# An antibody Fv against a Streptomyces HU protein

The target was an HU family DNA-binding protein from Streptomyces, possibly a single domain of the full protein. The binding site covered a pair of helical stretches, the turn between them and part of the N-terminal tail.

Target sequence: MTTHVQPKTDLNKGELADALAAELGISRRQARLAVEGVFDLIARAVSAGHTVTISNFGSWRPEEKPARAARNPFTGERVQVPARGGMRWRTSPRLREHLRDGTAATIRKHPKGTLRAGGDVA

Starting antibody Fv: VH: QVQLQQSGAELVKPGASVKLSCKASGYTFTSYFIHWVKQRPGQGLEWIGEIIPKFDAANYNQIFEGKATLTVDKSSTTAYLQLSSLTSEDSAVYYCARPYDEDYFFAYWGQGTSVTVSS VL: DIVMTQSPSSLTVTAGEKVTMTCKSSQSLLFPQLGENELTWYQQIPGQPPKLLIYWASKRHSGVPDRFTGSGSGTDFTLTISSVQAEDLAVYYCQNSLQQPLTFGVGTKLELK

In silico complex, binder last:
Amino acid sequence: MTTHVQPKTDLNKGELADALAAELGISRRQARLAVEGVFDLIARAVSAGHTVTISNFGSWRPEEKPARAARNPFTGERVQVPARGGMRWRTSPRLREHLRDGTAATIRKHPKGTLRAGGDVA
Amino acid sequence: QVQLQQSGAELVKPGASVKLSCKASGYTFTSYFIHWVKQRPGQGLEWIGEIIPKFDAANYNQIFEGKATLTVDKSSTTAYLQLSSLTSEDSAVYYCARPYDEDYFFAYWGQGTSVTVSS
Amino acid sequence: DIVMTQSPSSLTVTAGEKVTMTCKSSQSLLFPQLGENELTWYQQIPGQPPKLLIYWASKRHSGVPDRFTGSGSGTDFTLTISSVQAEDLAVYYCQNSLQQPLTFGVGTKLELK
């Protein structure tokens, strides 16, 4: 299967999954489960305080917003806004170059999908 | 009412091309993939491929690459199967079909279009 | 490609009899993430398009009489008709619904006599 999808509009999750289904020749349900699974894992990892990095694409990392003092706009009383969790995205330098230049990018490192030398034995 | 209405029977000569149509109605056309299936007499069913109307993209069974071309016209909610360089092996009934939902089992079928290639 | 093998090629039975036909796939049709066997059965009456009977190996499509029962898992699947009726005269096809290319068995022809 050599289908290549050229998105021409904004994509929501379902449409991204449909594009993946088309490119891989898998069912739409399989593609949706894969897309959901990838982002569920990213969310869980970042919620647990870990960074997720995709080479040639970017990273998601946890970010804390600190506690701060503020005033109630109706009463004028000082209140504490508690610290809260956040998530920060950073685009990789490689992808940033492609976006600047308007050139096609790929995040694939092994185009044939072969196992790395020294990986699992049979 | 989901309906897939196919074009009429075709009698064609070897070496020619033919374009079959499948008019869809009763649902949002871009929300579902359309599949095509070939049935030769006594040979059972062969999957030709699928077309993804939203992206105007197609996947083919390898044995039909170069033979079949799948297209859509979103404004008329019609899918097309073009068969090129016809031979007697292409004489068959051709069905369009739509999955129930996001799966690979087909709840909705067109009535079929018979193609006869005769010398 | 997943090869689908159906047997027998034909069955001749009298009305009211129980029939069983089989479908074997060359690879497991189990989708492990959901625990579903992606095997589909169709009925095709002569002169008509195929009609969906069973999906996910054992689930009857809406409107299919309960005399039709699908069973099996992995690579071995069975379609059973508990009491054959005259309108069941057809060819029955199984289909790999797991992965492309989608592939079909050659069919089992059911005849009444």

The structures and binding effects described here were computed rather than measured, so they are plausible estimates at best. Heavy-chain residues carry the prefix H:, light-chain residues carry L:, and target residues have no prefix. Numbering runs sequentially along each chain and follows no antibody scheme. Each round applied an edit to the running best, initially the starting Fv.

## The light-chain loops and CDR-H1

Round 1 tried L:Q100→L, which lowered predicted affinity relative to the starting design. The glutamine, in CDR-L3, had rested against G25 in the target's turn. The leucine variant could not be placed reliably, leaving its contacts unknown. A polar amide may suit the exposed backbone around a glycine better than a hydrocarbon does.

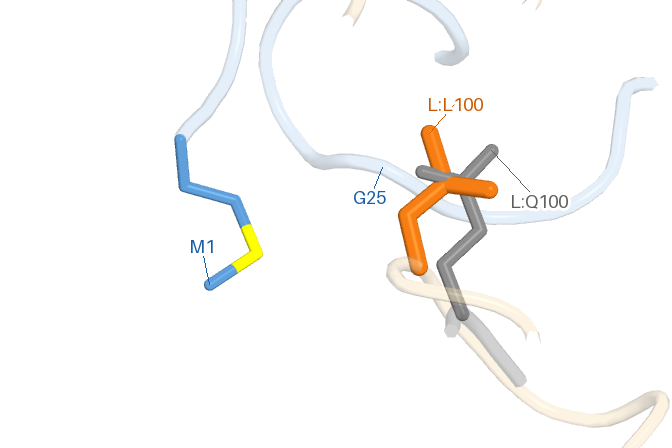
L:Q100→L near M1 and G25, with the old side chain in gray, the new one in orange and target residues in blue. Only one of the repeated predictions is pictured each time, with dashes for its possible hydrogen bonds; the text follows the consensus of the predictions, so the two can differ.

The H:Y32→H variant of round 2 was predicted to bind better and became the running best. Tyrosine and histidine alike only grazed R28 from this CDR-H1 position, so the contacts did not explain the gain. The smaller ring may have helped settle its neighbours H:S31 and H:F33, which both engaged R28.

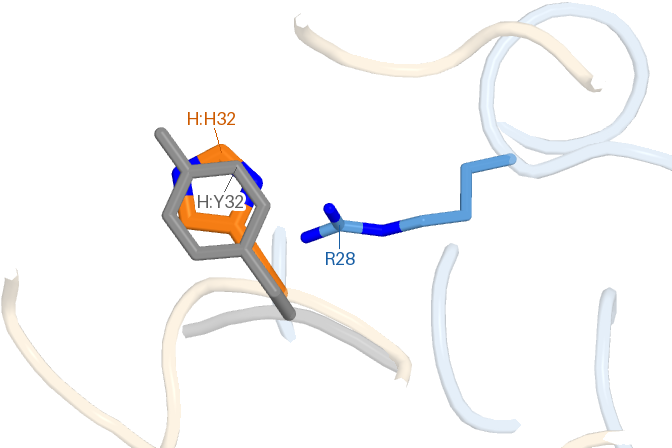
H:Y32→H beside the target's R28.

In round 3, L:L34→Y weakened the modelled engagement of the target and was discarded. The CDR-L1 leucine had lain against R29 and L33, and tyrosine reached the same residues. Its larger, rigid ring thus found no new partner and perhaps fitted this patch less comfortably than a compact aliphatic group.

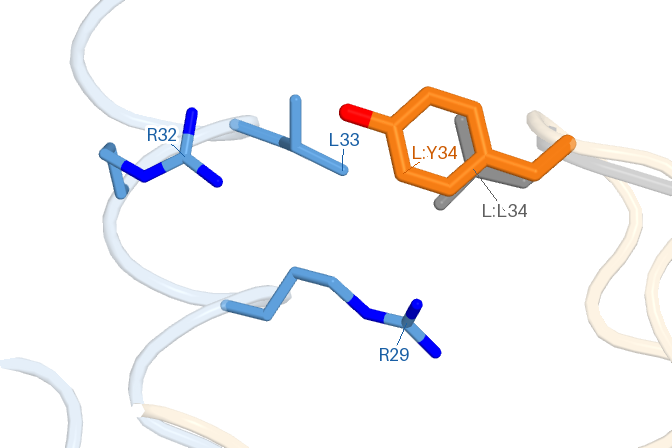
L:L34→Y with the target's R29, R32 and L33.

## The heavy chain facing the tail and first helix

Round 4 introduced H:N59→T, which sharply lowered predicted affinity against the running best. In CDR-H2, the asparagine had hydrogen-bonded to T3 and to the backbone of A22, linking the target's tail and helix. No dependable binding geometry emerged with threonine. Although also polar, it is shorter and branches near the backbone, and probably could not span that gap.

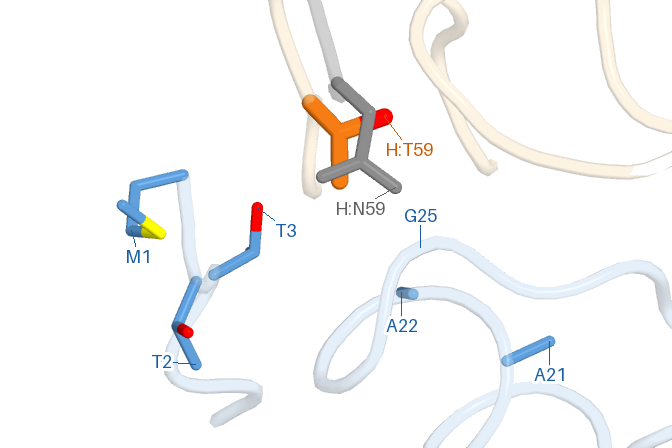
H:N59→T among target residues including T3, A22 and G25.

The H:F33→T variant of round 5 was dropped, as it was predicted to bind far worse. The CDR-H1 phenylalanine had nestled against D18, A21 and R28, reaching both helical stretches. With threonine, the arrangement of the complex became uncertain. A small polar side chain presumably left much of that surface uncovered.

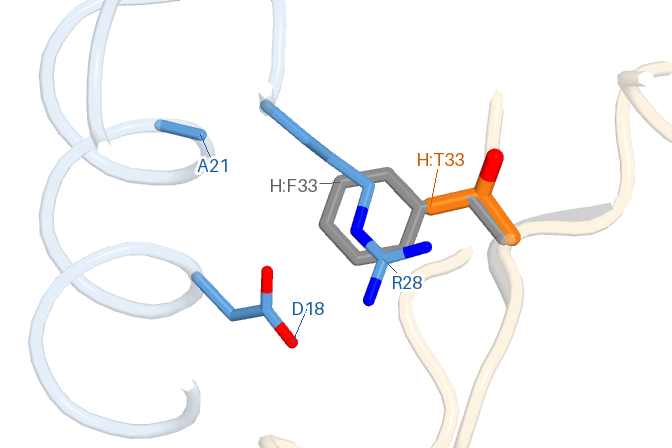
H:F33→T laid onto the earlier design's pose, with D18, A21 and R28.

## Around the turn and its neighbouring arginines

In round 6, H:D101→G strengthened predicted engagement and was carried forward alongside H:Y32→H. Neither residue made more than glancing contact with R28 from this CDR-H3 position. Next door, however, H:E102 regained a backbone-to-backbone hydrogen bond with R28 that had been present in the starting design. Glycine allows backbone angles that other residues disfavor, and may have let the loop sit better. An acidic residue near an arginine was evidently not useful by proximity alone.

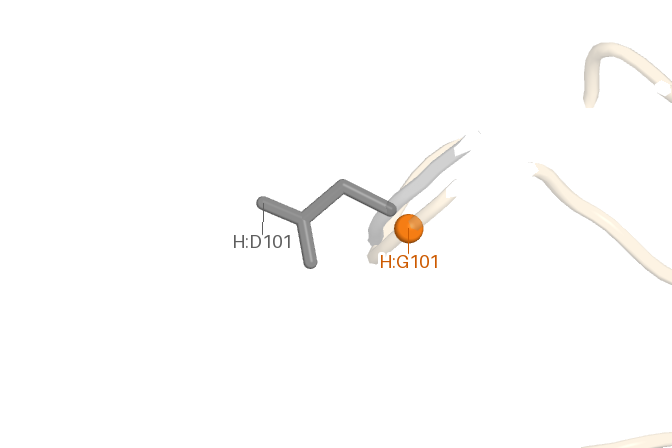
H:D101→G, with no target residue near enough to be drawn.

Compared with that new running best, H:E50→T in round 7 greatly reduced expected affinity. The glutamate had only brushed G25, and threonine held no consistent contact with the target. Elsewhere, H:F33 lost its packing against A21 and H:K54 lost a hydrogen bond to T9. New contacts formed too: H:F55 met E15, H:N59 packed against A22, and H:Y104 hydrogen-bonded to the G25 backbone. This reshuffling suggested that the glutamate helped organize the surrounding loops, since its own contact hardly accounted for so large a loss.

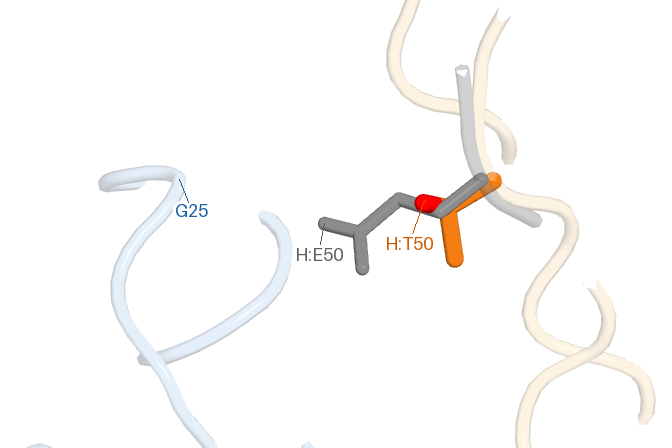
H:E50→T near the target's G25.

Round 8 gave the L:L34→I variant, which was computed to bind better and became the running best. Leucine had touched R29 and L33, whereas isoleucine touched only R29, so added contact was not the explanation. Taken with the tyrosine result, this suggested that shape mattered, with a compact, β-branched side chain perhaps lying best along the arginine's hydrocarbon stem.

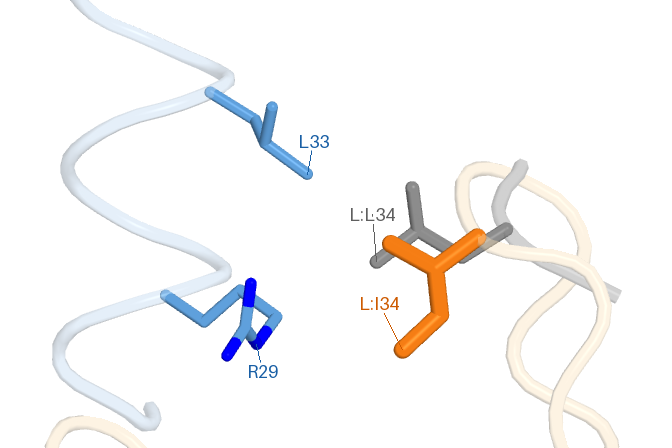
L:L34→I with the target's R29 and L33.

With H:D103→R in round 9, modelled engagement fell steeply. In the running best, this CDR-H3 aspartate lay against R29 and formed a salt bridge with it. The arginine variant yielded no trustworthy pose. Reversing the charge probably turned an attraction into a repulsion while also adding bulk.

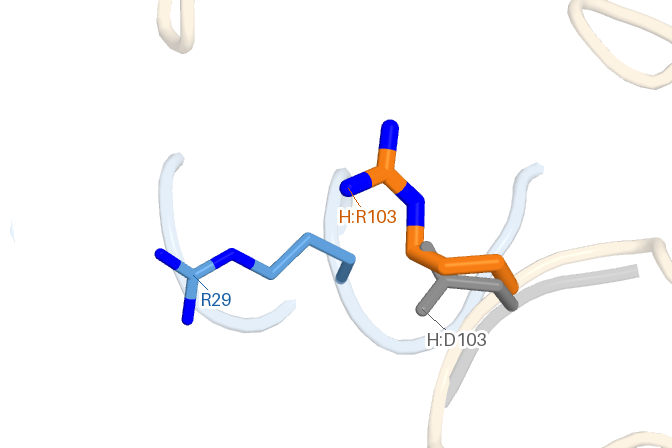
H:D103→R beside the target's R29.

## CDR-H2 along the tail and first helix

Round 10 tried H:K54→R, which left predicted affinity about level with the running best, so lysine stayed. Both side chains packed against E15 and made a salt bridge to it. Nearby, H:F33 shifted from D18 to A22, H:I52 did the reverse, and the H:G101 backbone gained a hydrogen bond to R28. Either long, positive side chain seemed able to serve E15.

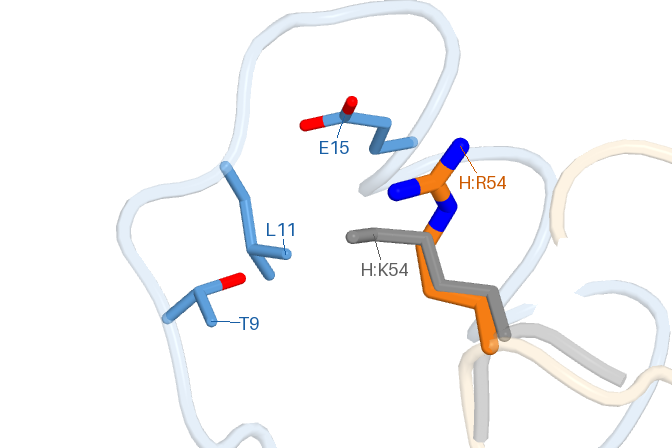
H:K54→R with the target's T9, L11 and E15.

The H:N59→Y variant of round 11 was expected to bind far worse and was rejected. Tyrosine leaned on G25 but gave up the hydrogen bonds to T3 and the A22 backbone. Since both a shorter and a much larger hydroxyl-bearing residue had fared badly, the position probably depended on the particular reach and geometry of asparagine's amide.

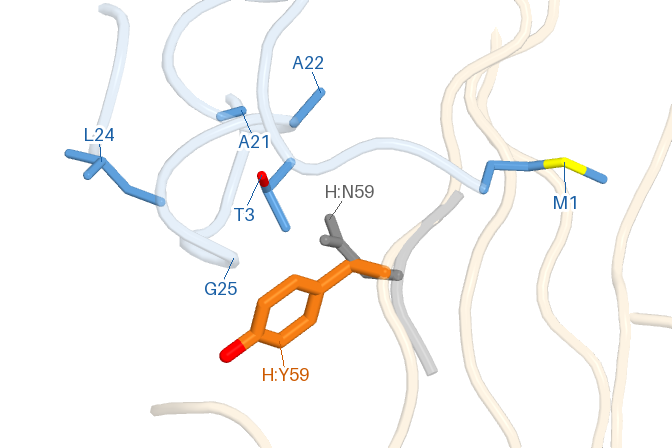
H:N59→Y among target residues including T3, A22, L24 and G25.

In round 12, predicted engagement waned with H:F55→L. Phenylalanine had covered a largely nonpolar patch made of V5, L11, D18 and A19. Leucine kept the rest but no longer reached L11, and H:F33 lost touch with A21. Hydrophobic character alone appeared insufficient without the ring's extra reach.

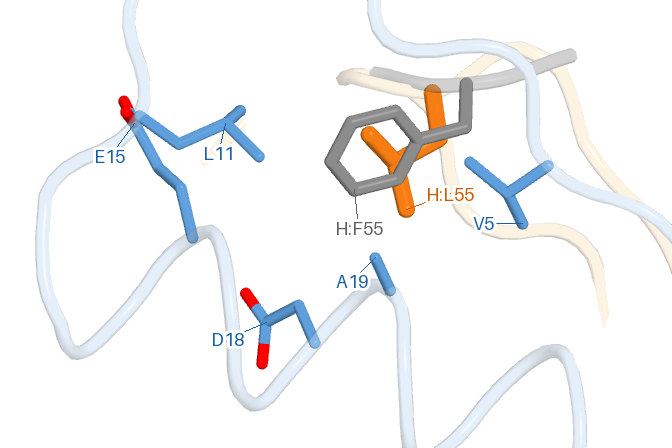
H:F55→L with the target's V5, L11, E15, D18 and A19.

## CDR-H3 and CDR-L3

Round 13 made the edit H:Y104→L, which lowered computed affinity relative to the running best. Tyrosine had packed against I26 and S27 and hydrogen-bonded to their backbone, while leucine retained only the packing against S27. H:D103 also stopped packing against R29, and H:F33 and H:I52 traded D18 and A22 as in round 10. That trade had earlier come without a net penalty, so the weakened hold on the turn and R29 was the likelier cause.

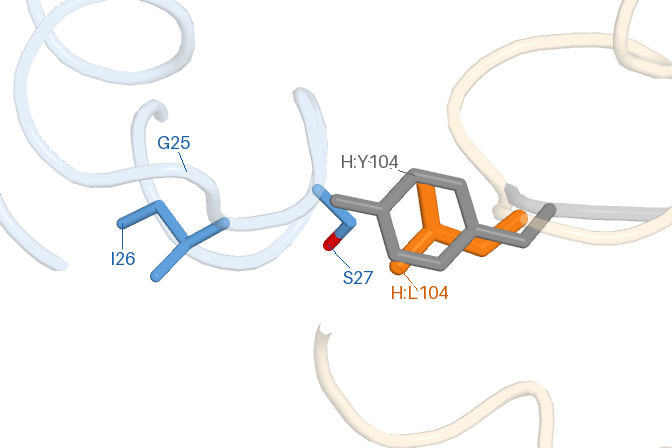
H:Y104→L beside the target's G25, I26 and S27.

The H:Y100→E variant of round 14 brought no clear gain or loss in predicted binding and was not adopted. Neither residue held a stable contact with the target. Despite the arginines facing CDR-H3, an added negative charge apparently did little without a partner in reach.

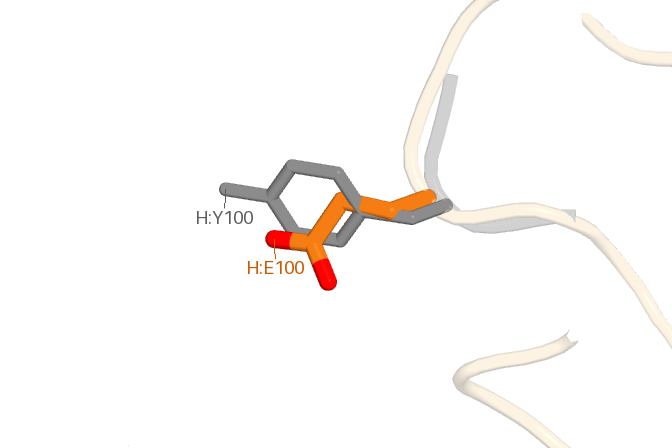
H:Y100→E, with no target residue close enough to appear.

In round 15, modelled engagement persisted essentially unchanged with L:L98→M, and leucine was retained. Both residues hydrogen-bonded to Q30 through their backbone, which probably explained why exchanging similar nonpolar side chains mattered so little.

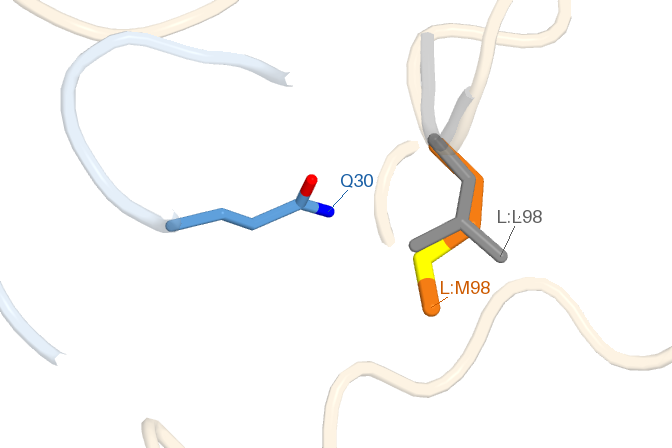
L:L98→M beside the target's Q30.

## Heavy-chain partners of R28 and R29

Round 16 tried H:F33→L, which left predicted affinity far below that of the running best. Phenylalanine had sat against D18, A21 and R28, but the leucine variant could not be positioned with confidence. Unlike the earlier threonine, leucine is fully nonpolar, so the shared outcome pointed to a need for the broad, flat ring. Aromatic faces can also interact favorably with arginine.

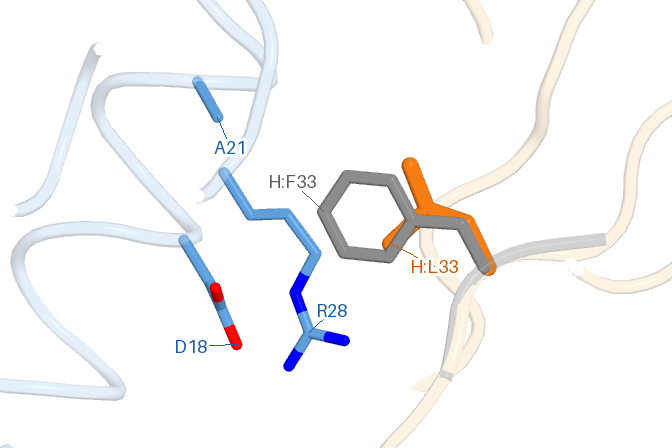
H:F33→L laid onto the earlier design's pose, with D18, A21 and R28.

The H:D103→W variant of round 17 was set aside, with far weaker binding predicted. Tryptophan still pressed against R29 but could not form the salt bridge. The H:E102 backbone lost its hydrogen bond to R28 as the H:G101 backbone gained one, and H:F33 and H:I52 again exchanged partners. Together with round 9, this implied that a small acidic residue mattered here and that packing could not replace it.

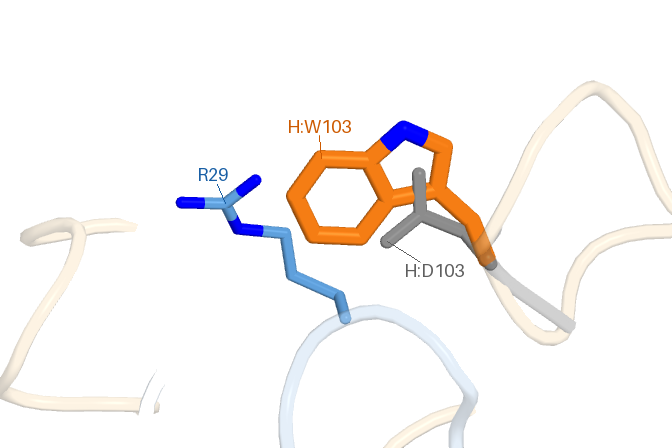
H:D103→W beside the target's R29.

## The interface as a whole

The best design overall carried H:Y32→H + H:D101→G + L:L34→I. It was predicted to bind far better than the start, with moderate confidence in the modelled interface.

Final Fv: VH: QVQLQQSGAELVKPGASVKLSCKASGYTFTSHFIHWVKQRPGQGLEWIGEIIPKFDAANYNQIFEGKATLTVDKSSTTAYLQLSSLTSEDSAVYYCARPYGEDYFFAYWGQGTSVTVSS VL: DIVMTQSPSSLTVTAGEKVTMTCKSSQSLLFPQIGENELTWYQQIPGQPPKLLIYWASKRHSGVPDRFTGSGSGTDFTLTISSVQAEDLAVYYCQNSLQQPLTFGVGTKLELK

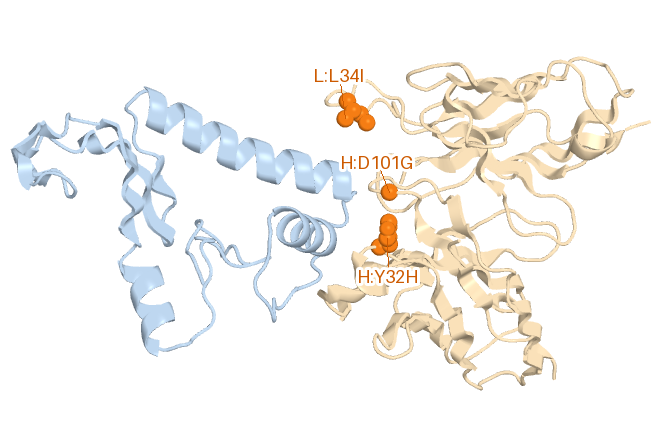
The whole final complex, with the target in pale blue, the binder in pale orange and the side chains that differ from the start as orange spheres.

The predictions favored an interface carried mainly by the heavy chain. They preferred aromatic rings at H:F33 against D18, A21 and R28, at H:F55 over the patch around V5 and L11, and at H:Y104, where tyrosine also hydrogen-bonded to the turn. The favored polar partners were asparagine at H:N59 for T3 and A22, aspartate at H:D103 for R29, and lysine or arginine at H:K54 for E15. H:E102 formed salt bridges with R29 and R32 but was never varied, and H:E50 was best kept despite its scant contact.

The predicted gains came beside these anchors, from histidine at H:32, glycine at H:101 and isoleucine at L:34. The predictions argued against shrinking the anchoring rings, putting bulky or positive residues at H:103, placing tyrosine at L:34, or giving up the amides at H:N59 and L:Q100.